Side-chain substitutions in a nanobody against MqsR

A methionine on a strand, close to a histidine, marks this site on the bacterial motility quorum-sensing regulator MqsR. Our binder is a nanobody, and every structure and binding verdict here comes from computation rather than experiment.

The target: MEKRRAHYDLRAIQAQMSTVAGLRMTVTARHDALRAGVSLQAAVSIIQTLDQTCFYKSMTTHRSHDVWQDVYHGSWRGRMLYIKFQQDATGYFTISFKDI

The starting nanobody: EVQLQASGGGLVQAGGSLRLSCAASGRTSSIYLMAWFRQAPGKEREFVTAINWKTDYSSYTDSVKGRFTISRDNAKNTVYLEMNSLKPEDTAVYYCATTELPVAARGFTPKNFQYWGQGTQVTVSS

Computed backbone of the complex, before any changes:
């Protein structure tokens, strides 16, 4: 399922993700960020610069029991990044962070 | 690459309205943002507004918020700038521009936009 409107408040995500620990990256997201040449501190900086014009889509998977995932586009060294956020009971996660 | 045609400028009294158009052609599928910039005589080109090509999310410089509205017609590959409550300070050549990459909030500068239309003159008389 997809929609063209952000599900989560980007400012709340940015408030949590002001430090590397706050990114709460999955193992895959962390690995892909580093493979793209983005240090974890750079990832914090990239996320802090996002605004609503960077939003791409919100989506669910049937496996996630209708949990929404918000996708933003970033830019790094002239390449587009795919950055995806999800929430659970404890806060926000960065579940994708890769070049495209 | 991408070609842009801006139109709709003119002379208007203060408090009046104008609608600018920017038609895109060429590789329009590569467009990420469409933006309007303006340049008054003797000043640097400054950001006015931008719209995400797919989501219609937009951003505005503070001096135009509430008076200007950017919108997109998907079928025509065209964006519009509705300008209301015009002031003499809005007098400028207005340019449309595109980029293929997202920009940070601080990245709405001319250097981050790759394709530019010819300007259209907007003149607001008192």
């Amino acid at each position: 399922m997809e929609k063209r409107r952000a599900h989560y408040d980007l400012r709340a995500i940015q408030a949590q993700m002001s430090t590397v620990a706050g990114l709460r990256m999955t193992v895959t997201a962390r690995h892909d960020a580093l493979r793209a040449g983005v240090s974890l501190q750079a990832a914090v900086s990239i996320i802090q610069t996002l605004d609503q014009t960077c939003f791409y889509k919100s989506m669910t998977t049937h496996r996630s029991h209708d949990v929404w995932q918000d996708v933003y586009h970033g830019s790094w060294r002239g390449r587009m990044l795919y950055i995806k956020f999800q929430q659970d009971a404890t806060g926000y996660f960065t579940i994708s962070f890769k070049d495209i | 690459e991408v070609q842009l045609q801006a139109s709709g400028g003119g002379l208007v009294q203060a408090g009046g309205s104008l609608r600018l158009s920017c038609a895109a052609s060429g590789r329009t599928s590569s467009i990420y943002l469409m933006a309007w910039f303006r340049q008054a005589p003797g000043k640097e080109r400054e950001f006015v507004t931008a719209i995400n090509w797919k989501t219609d999310y937009s951003s505005y410089t503070d001096s135009v918020k509430g008076r200007f509205t950017i919108s997109r017609d998907n079928a025509k590959n065209t964006v519009y700038l509705e300008m209301n409550s015009l002031k003499p300070e809005d007098t400028a050549v207005y340019y449309c521009a595109t980029t293929e990459l997202p920009v940070a909030a601080r990245g709405f500068t001319p250097k981050n936009f790759q394709y530019w239309g010819q300007g259209t003159q907007v003149t607001v008389s008192s």

Numbering runs sequentially along each chain, without an antibody scheme. The binder's CDR1 meets target His73, CDR2 lies against target Phe55, and CDR3 reaches that methionine, Met80.

Q: Are p.Tyr32Arg and p.Asp56Trp worth making together?

A: Probably not; binding is predicted to fall. In CDR1, arginine keeps tyrosine's hydrogen bond to target His73 and contact with Met80, but loses the packing against His73 and the bond to Cys54's backbone. CDR2 position 56 has no lasting contact either way. Binder Leu101 also leaves target Gly78 and Met80, while binder Phe108 gains target Thr53. Neither substitution can be blamed alone.

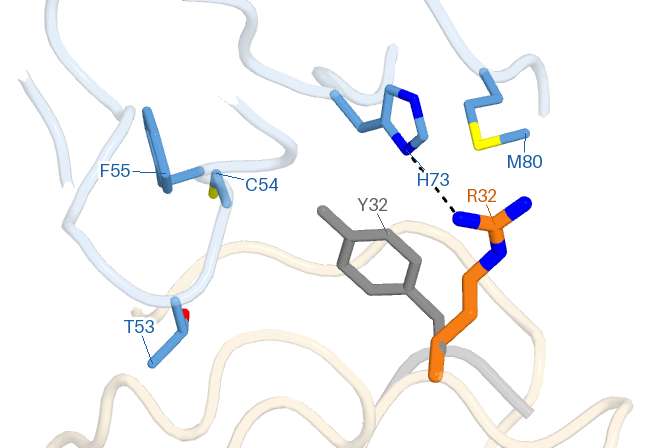
The p.Tyr32Arg substitution, old side chain gray and new orange, with target Cys54, His73 and Met80 in blue. Each close-up shows one of several predicted models, with close polar atoms joined by dashes; a bond that most other predictions lack is treated as absent in the text.

Q: Is binding enhanced by p.Tyr57Arg?

A: No, it is predicted to be greatly diminished. This CDR2 tyrosine rests against target Arg5, Gln52 and Phe55 and hydrogen-bonds to Ala6's backbone. The mutant cannot be placed reliably, perhaps because it trades a ring for positive charge beside target Arg5.

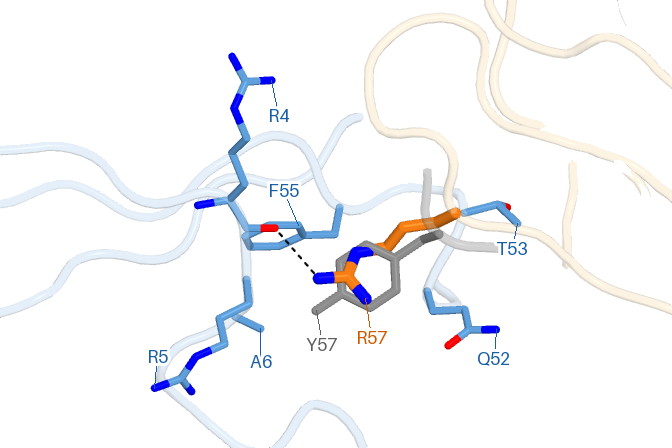
Here is p.Tyr57Arg with target Arg5, Ala6, Gln52 and Phe55.

Q: Does the nanobody bind better with p.Thr55Ile?

A: No, far worse in the prediction. Thr55 in CDR2 nestles against target Phe55 and Tyr56. Isoleucine might seem suited to aromatic neighbours, yet no convincing complex emerges, suggesting that threonine's smaller size or hydroxyl matters.

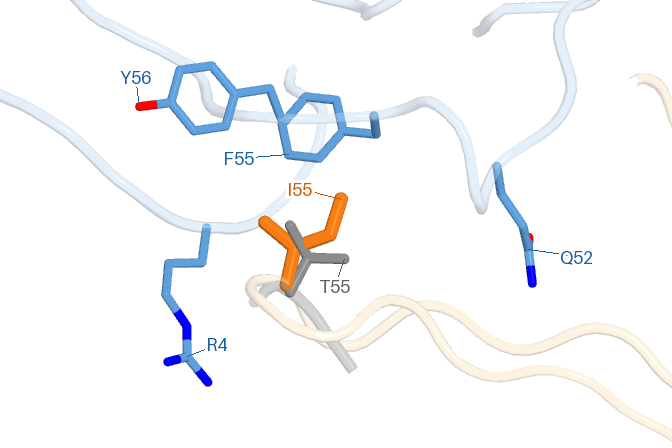
The p.Thr55Ile mutant is laid onto the earlier pose beside target Phe55 and Tyr56.

Q: Is the p.Tyr57Phe mutant a weaker or stronger partner?

A: Much weaker, as modelled, and its placement is uncertain. Phenylalanine lacks only tyrosine's hydroxyl, so the hydrogen bond to target Ala6's backbone probably matters beyond the ring's packing.

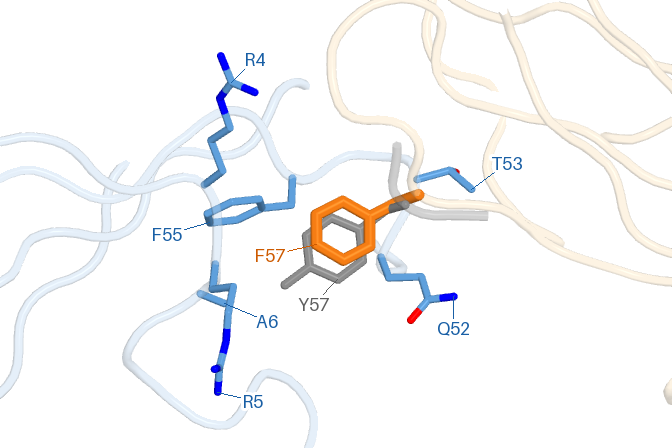
Target Arg5, Ala6 and Phe55 are drawn around p.Tyr57Phe.

Q: Would p.Pro102Leu be worth it?

A: Probably not; a steep fall in binding is predicted. In CDR3, Pro102 fits against target His73, Gly74, Ser75 and Met80. Leucine yields no dependable arrangement, possibly because it adds bulk and frees the backbone that proline restrains.

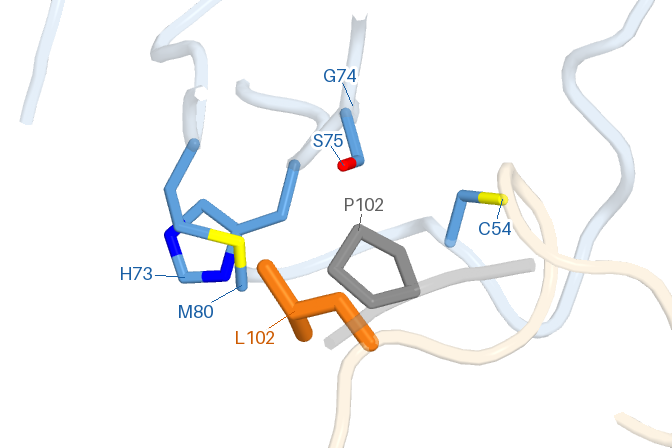
This view shows p.Pro102Leu with target His73, Gly74, Ser75 and Met80.

Q: Does p.Leu101Met enhance binding?

A: Yes, predicted binding is greatly enhanced. Leucine at this CDR3 position contacts target Gly78 and Met80; methionine lies against Arg79 and Met80. Its longer, unbranched chain plausibly follows the strand more closely. This mutant becomes the working design.

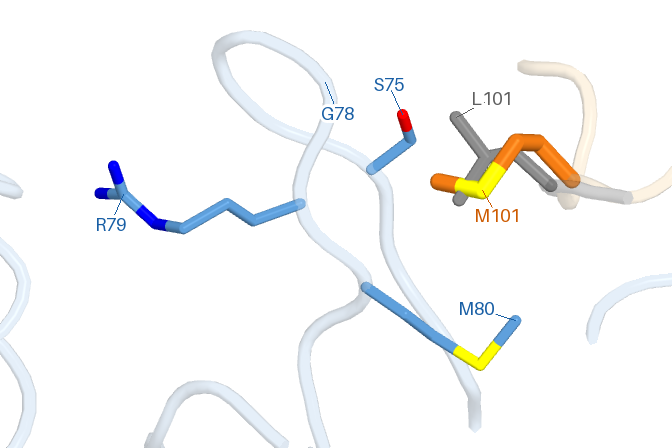
Here is p.Leu101Met beside target Gly78, Arg79 and Met80.

Q: Is binding better with p.Ser58Lys and p.Val103Asp?

A: No, it is computed to be far worse, with no trustworthy structure. In CDR2, Ser58's backbone hydrogen-bonds to target Gln52, while CDR3's Val103 grazes target Asp51, Thr53 and Cys54. Aspartate might repel Asp51, or lysine might crowd CDR2; we cannot separate them.

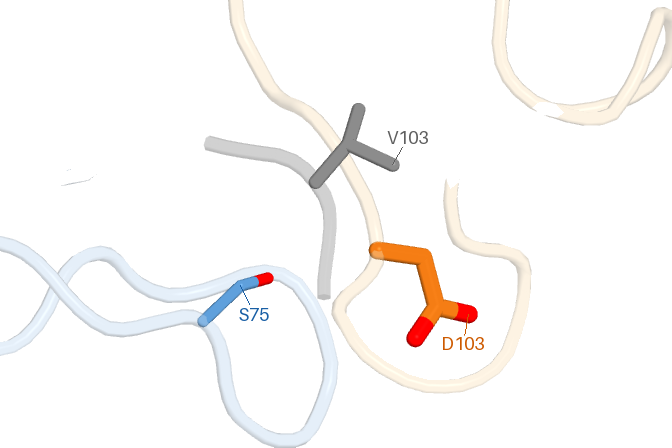
The p.Val103Asp substitution is overlaid on the earlier pose near target Ser75.

Q: Do p.Glu100Arg and p.Val103Ala make a weaker or stronger partner?

A: Stronger, the prediction suggests. In CDR3, either residue at 100 only brushes target Met80, and alanine gives up valine's faint contacts. Binder Ala105 even loses its backbone hydrogen bond with target Thr49. The contacts do not explain the gain, but both substitutions join the working design.

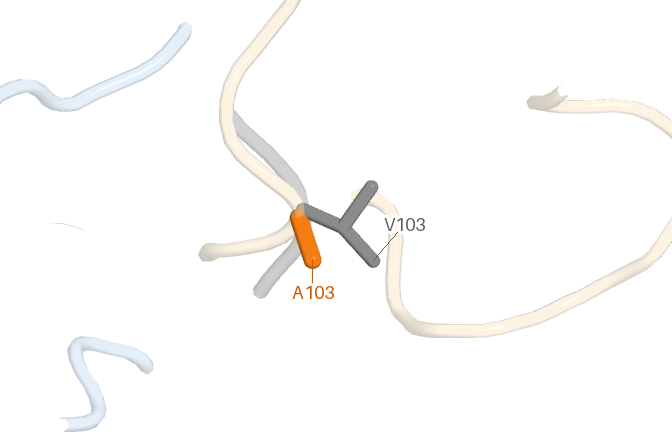
Here is p.Val103Ala, with no target residue close enough to draw.

Q: Is p.Ala50Gly worth making?

A: Probably not; binding is predicted to drop sharply. This CDR2 alanine skims target Thr53, whereas glycine holds no contact. The working design's hydrogen bond from the Thr55 backbone to target Arg5 also disappears, so glycine may loosen the loop.

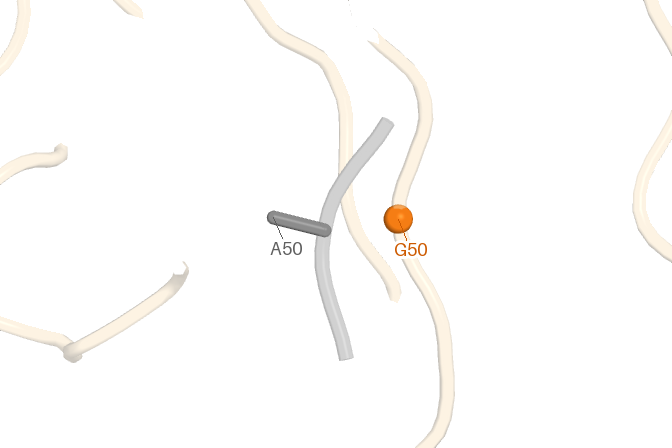
The p.Ala50Gly substitution appears with no target residue in drawing range.

Q: Is binding enhanced by p.Lys54Arg with p.Ala104Gly?

A: Yes, an enhancement is predicted. CDR2's Lys54 has no stable contact, but arginine lies against target Arg4 and Tyr56, hydrogen-bonds to Tyr56's backbone, and bonds through its own backbone to Arg4. These gains may outweigh the like charges sitting together. In CDR3, glycine keeps faint contact with target Thr49 and Ser75, losing Leu50 and Cys54. Neither substitution is tested alone, and both are carried forward.

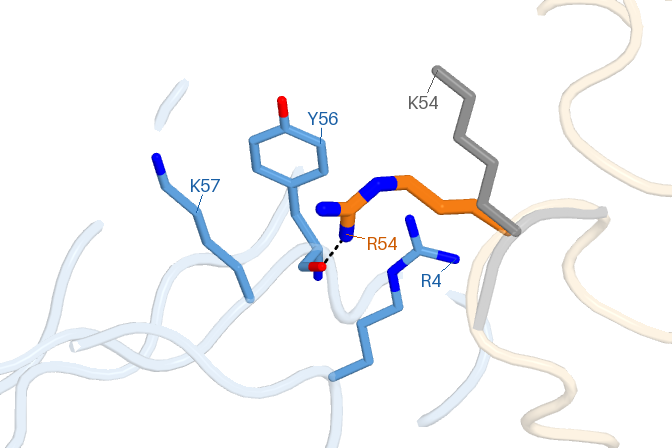
Target Arg4, Tyr56 and Lys57 are shown with p.Lys54Arg.

Q: Does the nanobody bind better with p.Thr55Gln and p.Tyr57Asp?

A: No, predicted binding is far worse, and no clear docking emerges. Both original residues lean on target Phe55. Glutamine lengthens one and aspartate removes the other's ring, probably disrupting that shared fit.

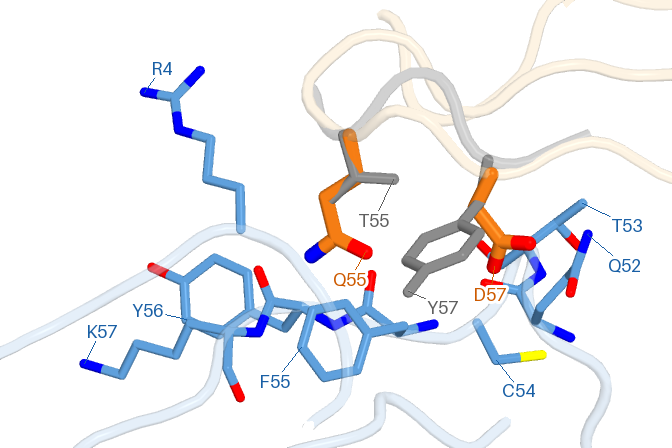
Both p.Thr55Gln and p.Tyr57Asp are laid onto the earlier pose near target Gln52, Phe55 and Tyr56.

Q: Is the mutant with p.Arg54Phe and p.Gly104Tyr weaker or stronger?

A: Much weaker, by prediction. Phenylalanine merely grazes target Arg4, losing arginine's hydrogen bonds and packing, and binder Thr55 loses its bond to target Arg5. New packing of binder Tyr104 on target Thr49, and binder Ala105 on target Asp51, apparently cannot compensate, though either substitution could be responsible.

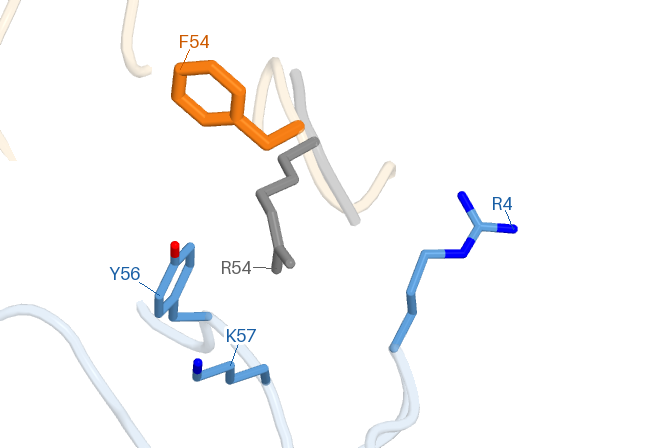
This view shows p.Arg54Phe with target Arg4, Tyr56 and Lys57.

Q: Are p.Arg100Glu and p.Ala103Val worth it?

A: Not for binding; little change is expected. Position 100 still skims target Met80, position 103 loses slight contact with target Cys54 and Ser75, and binder Ala105 regains its bond with target Thr49. This reverses an earlier gain without clear cost, so that benefit may depend on context. The working design keeps Arg100 and Ala103.

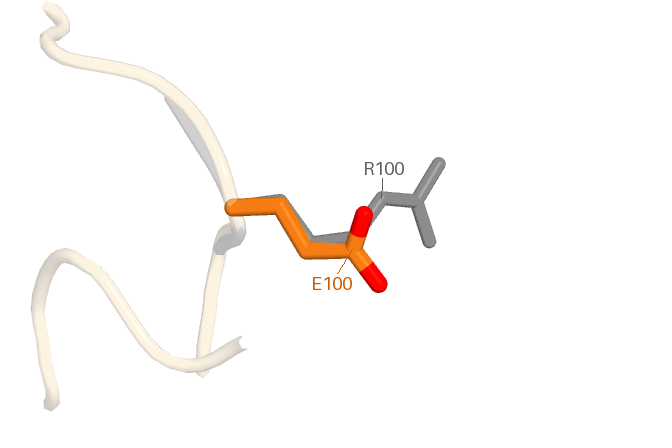
Here is p.Arg100Glu, with no target residue near enough to show.

Q: Does p.Phe108Gln enhance binding?

A: No, modelled binding is essentially unaltered. This CDR3 position exchanges packing against target Asp51 for a hydrogen bond to it, and binder Ala105 recovers its bond with target Thr49. The trade seems even, and Phe108 stays.

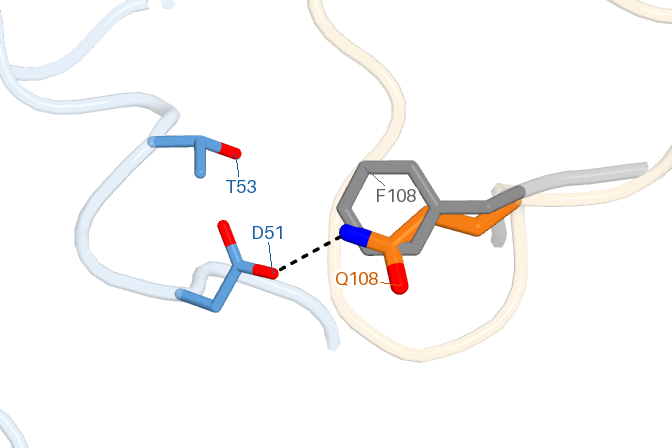
Target Asp51 and Thr53 accompany p.Phe108Gln.

Q: Is binding better with p.Met101Val and p.Gly104Glu?

A: No, it is predicted to be far worse. Valine scarcely reaches target Met80 and loses Arg79, while glutamate only brushes target Ser75 and Gly78. Binder Thr55 also slips off target Tyr56. Lost reach at 101 is a plausible cause, but the added charge may contribute.

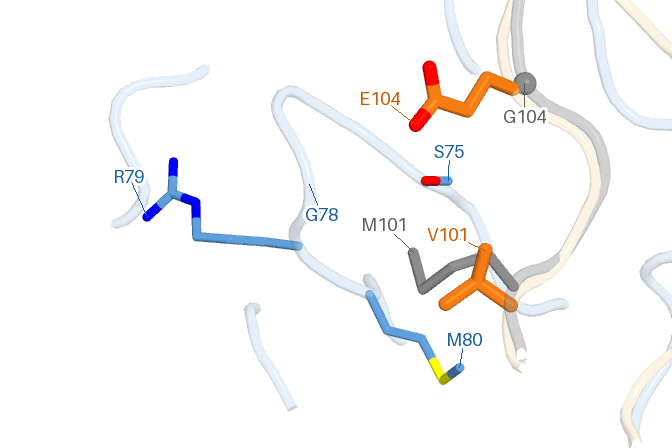
Here are p.Met101Val and p.Gly104Glu with target Ser75, Gly78, Arg79 and Met80.

Q: Do p.Asn52Tyr and p.Pro102Ala give a weaker or stronger partner?

A: Far weaker, as computed, with no reliable placement. CDR2's Asn52 rests on target Thr53 and hydrogen-bonds to its backbone, while Pro102 meets target His73, Gly74 and Met80. Tyrosine may be too large, alanine too flexible, or both.

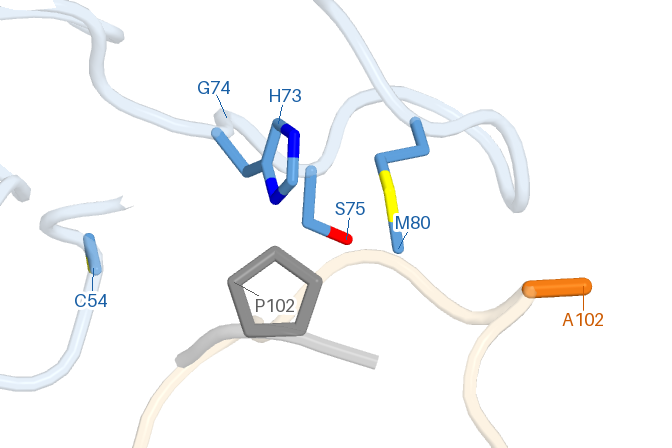
The p.Pro102Ala substitution is overlaid on the earlier pose with target His73, Gly74 and Met80.

The best design carries p.Lys54Arg, p.Glu100Arg, p.Leu101Met, p.Val103Ala and p.Ala104Gly. Its interface is confidently modelled, and it is predicted to bind far better than the start.

Its sequence: EVQLQASGGGLVQAGGSLRLSCAASGRTSSIYLMAWFRQAPGKEREFVTAINWRTDYSSYTDSVKGRFTISRDNAKNTVYLEMNSLKPEDTAVYYCATTRMPAGARGFTPKNFQYWGQGTQVTVSS

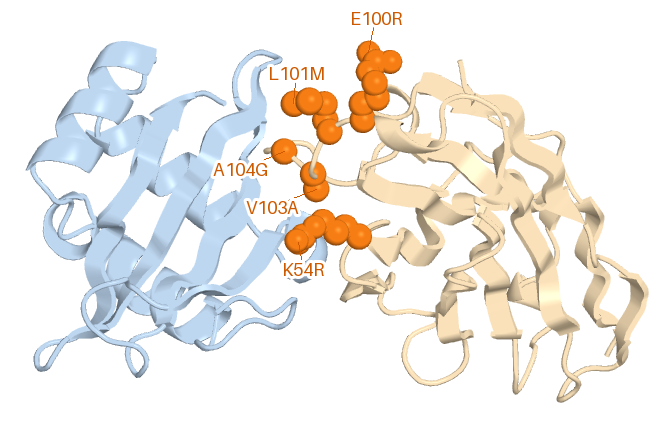
The whole final complex shows the target pale blue, the binder pale orange and the changed side chains as orange spheres.

What does MqsR want from a binder? In CDR2, the predictions favor side chains that combine packing with hydrogen bonds to the target's backbone: Asn52 to target Thr53, Arg54 to target Tyr56, and Tyr57 to target Ala6. Between them, a compact Thr55 suits target Phe55 and Tyr56. Around target Met80, they favor the binder's aromatic Tyr32, long, flexible Met101 and rigid Pro102.

The predictions argue against removing Tyr57's hydroxyl, enlarging Thr55, replacing Pro102 or putting glycine at binder position 50. They also lean toward a small residue at 104, although that preference, like those at 32, 52 and 54, rests on paired substitutions. Binder position 108 appears more forgiving, accepting either phenylalanine or glutamine.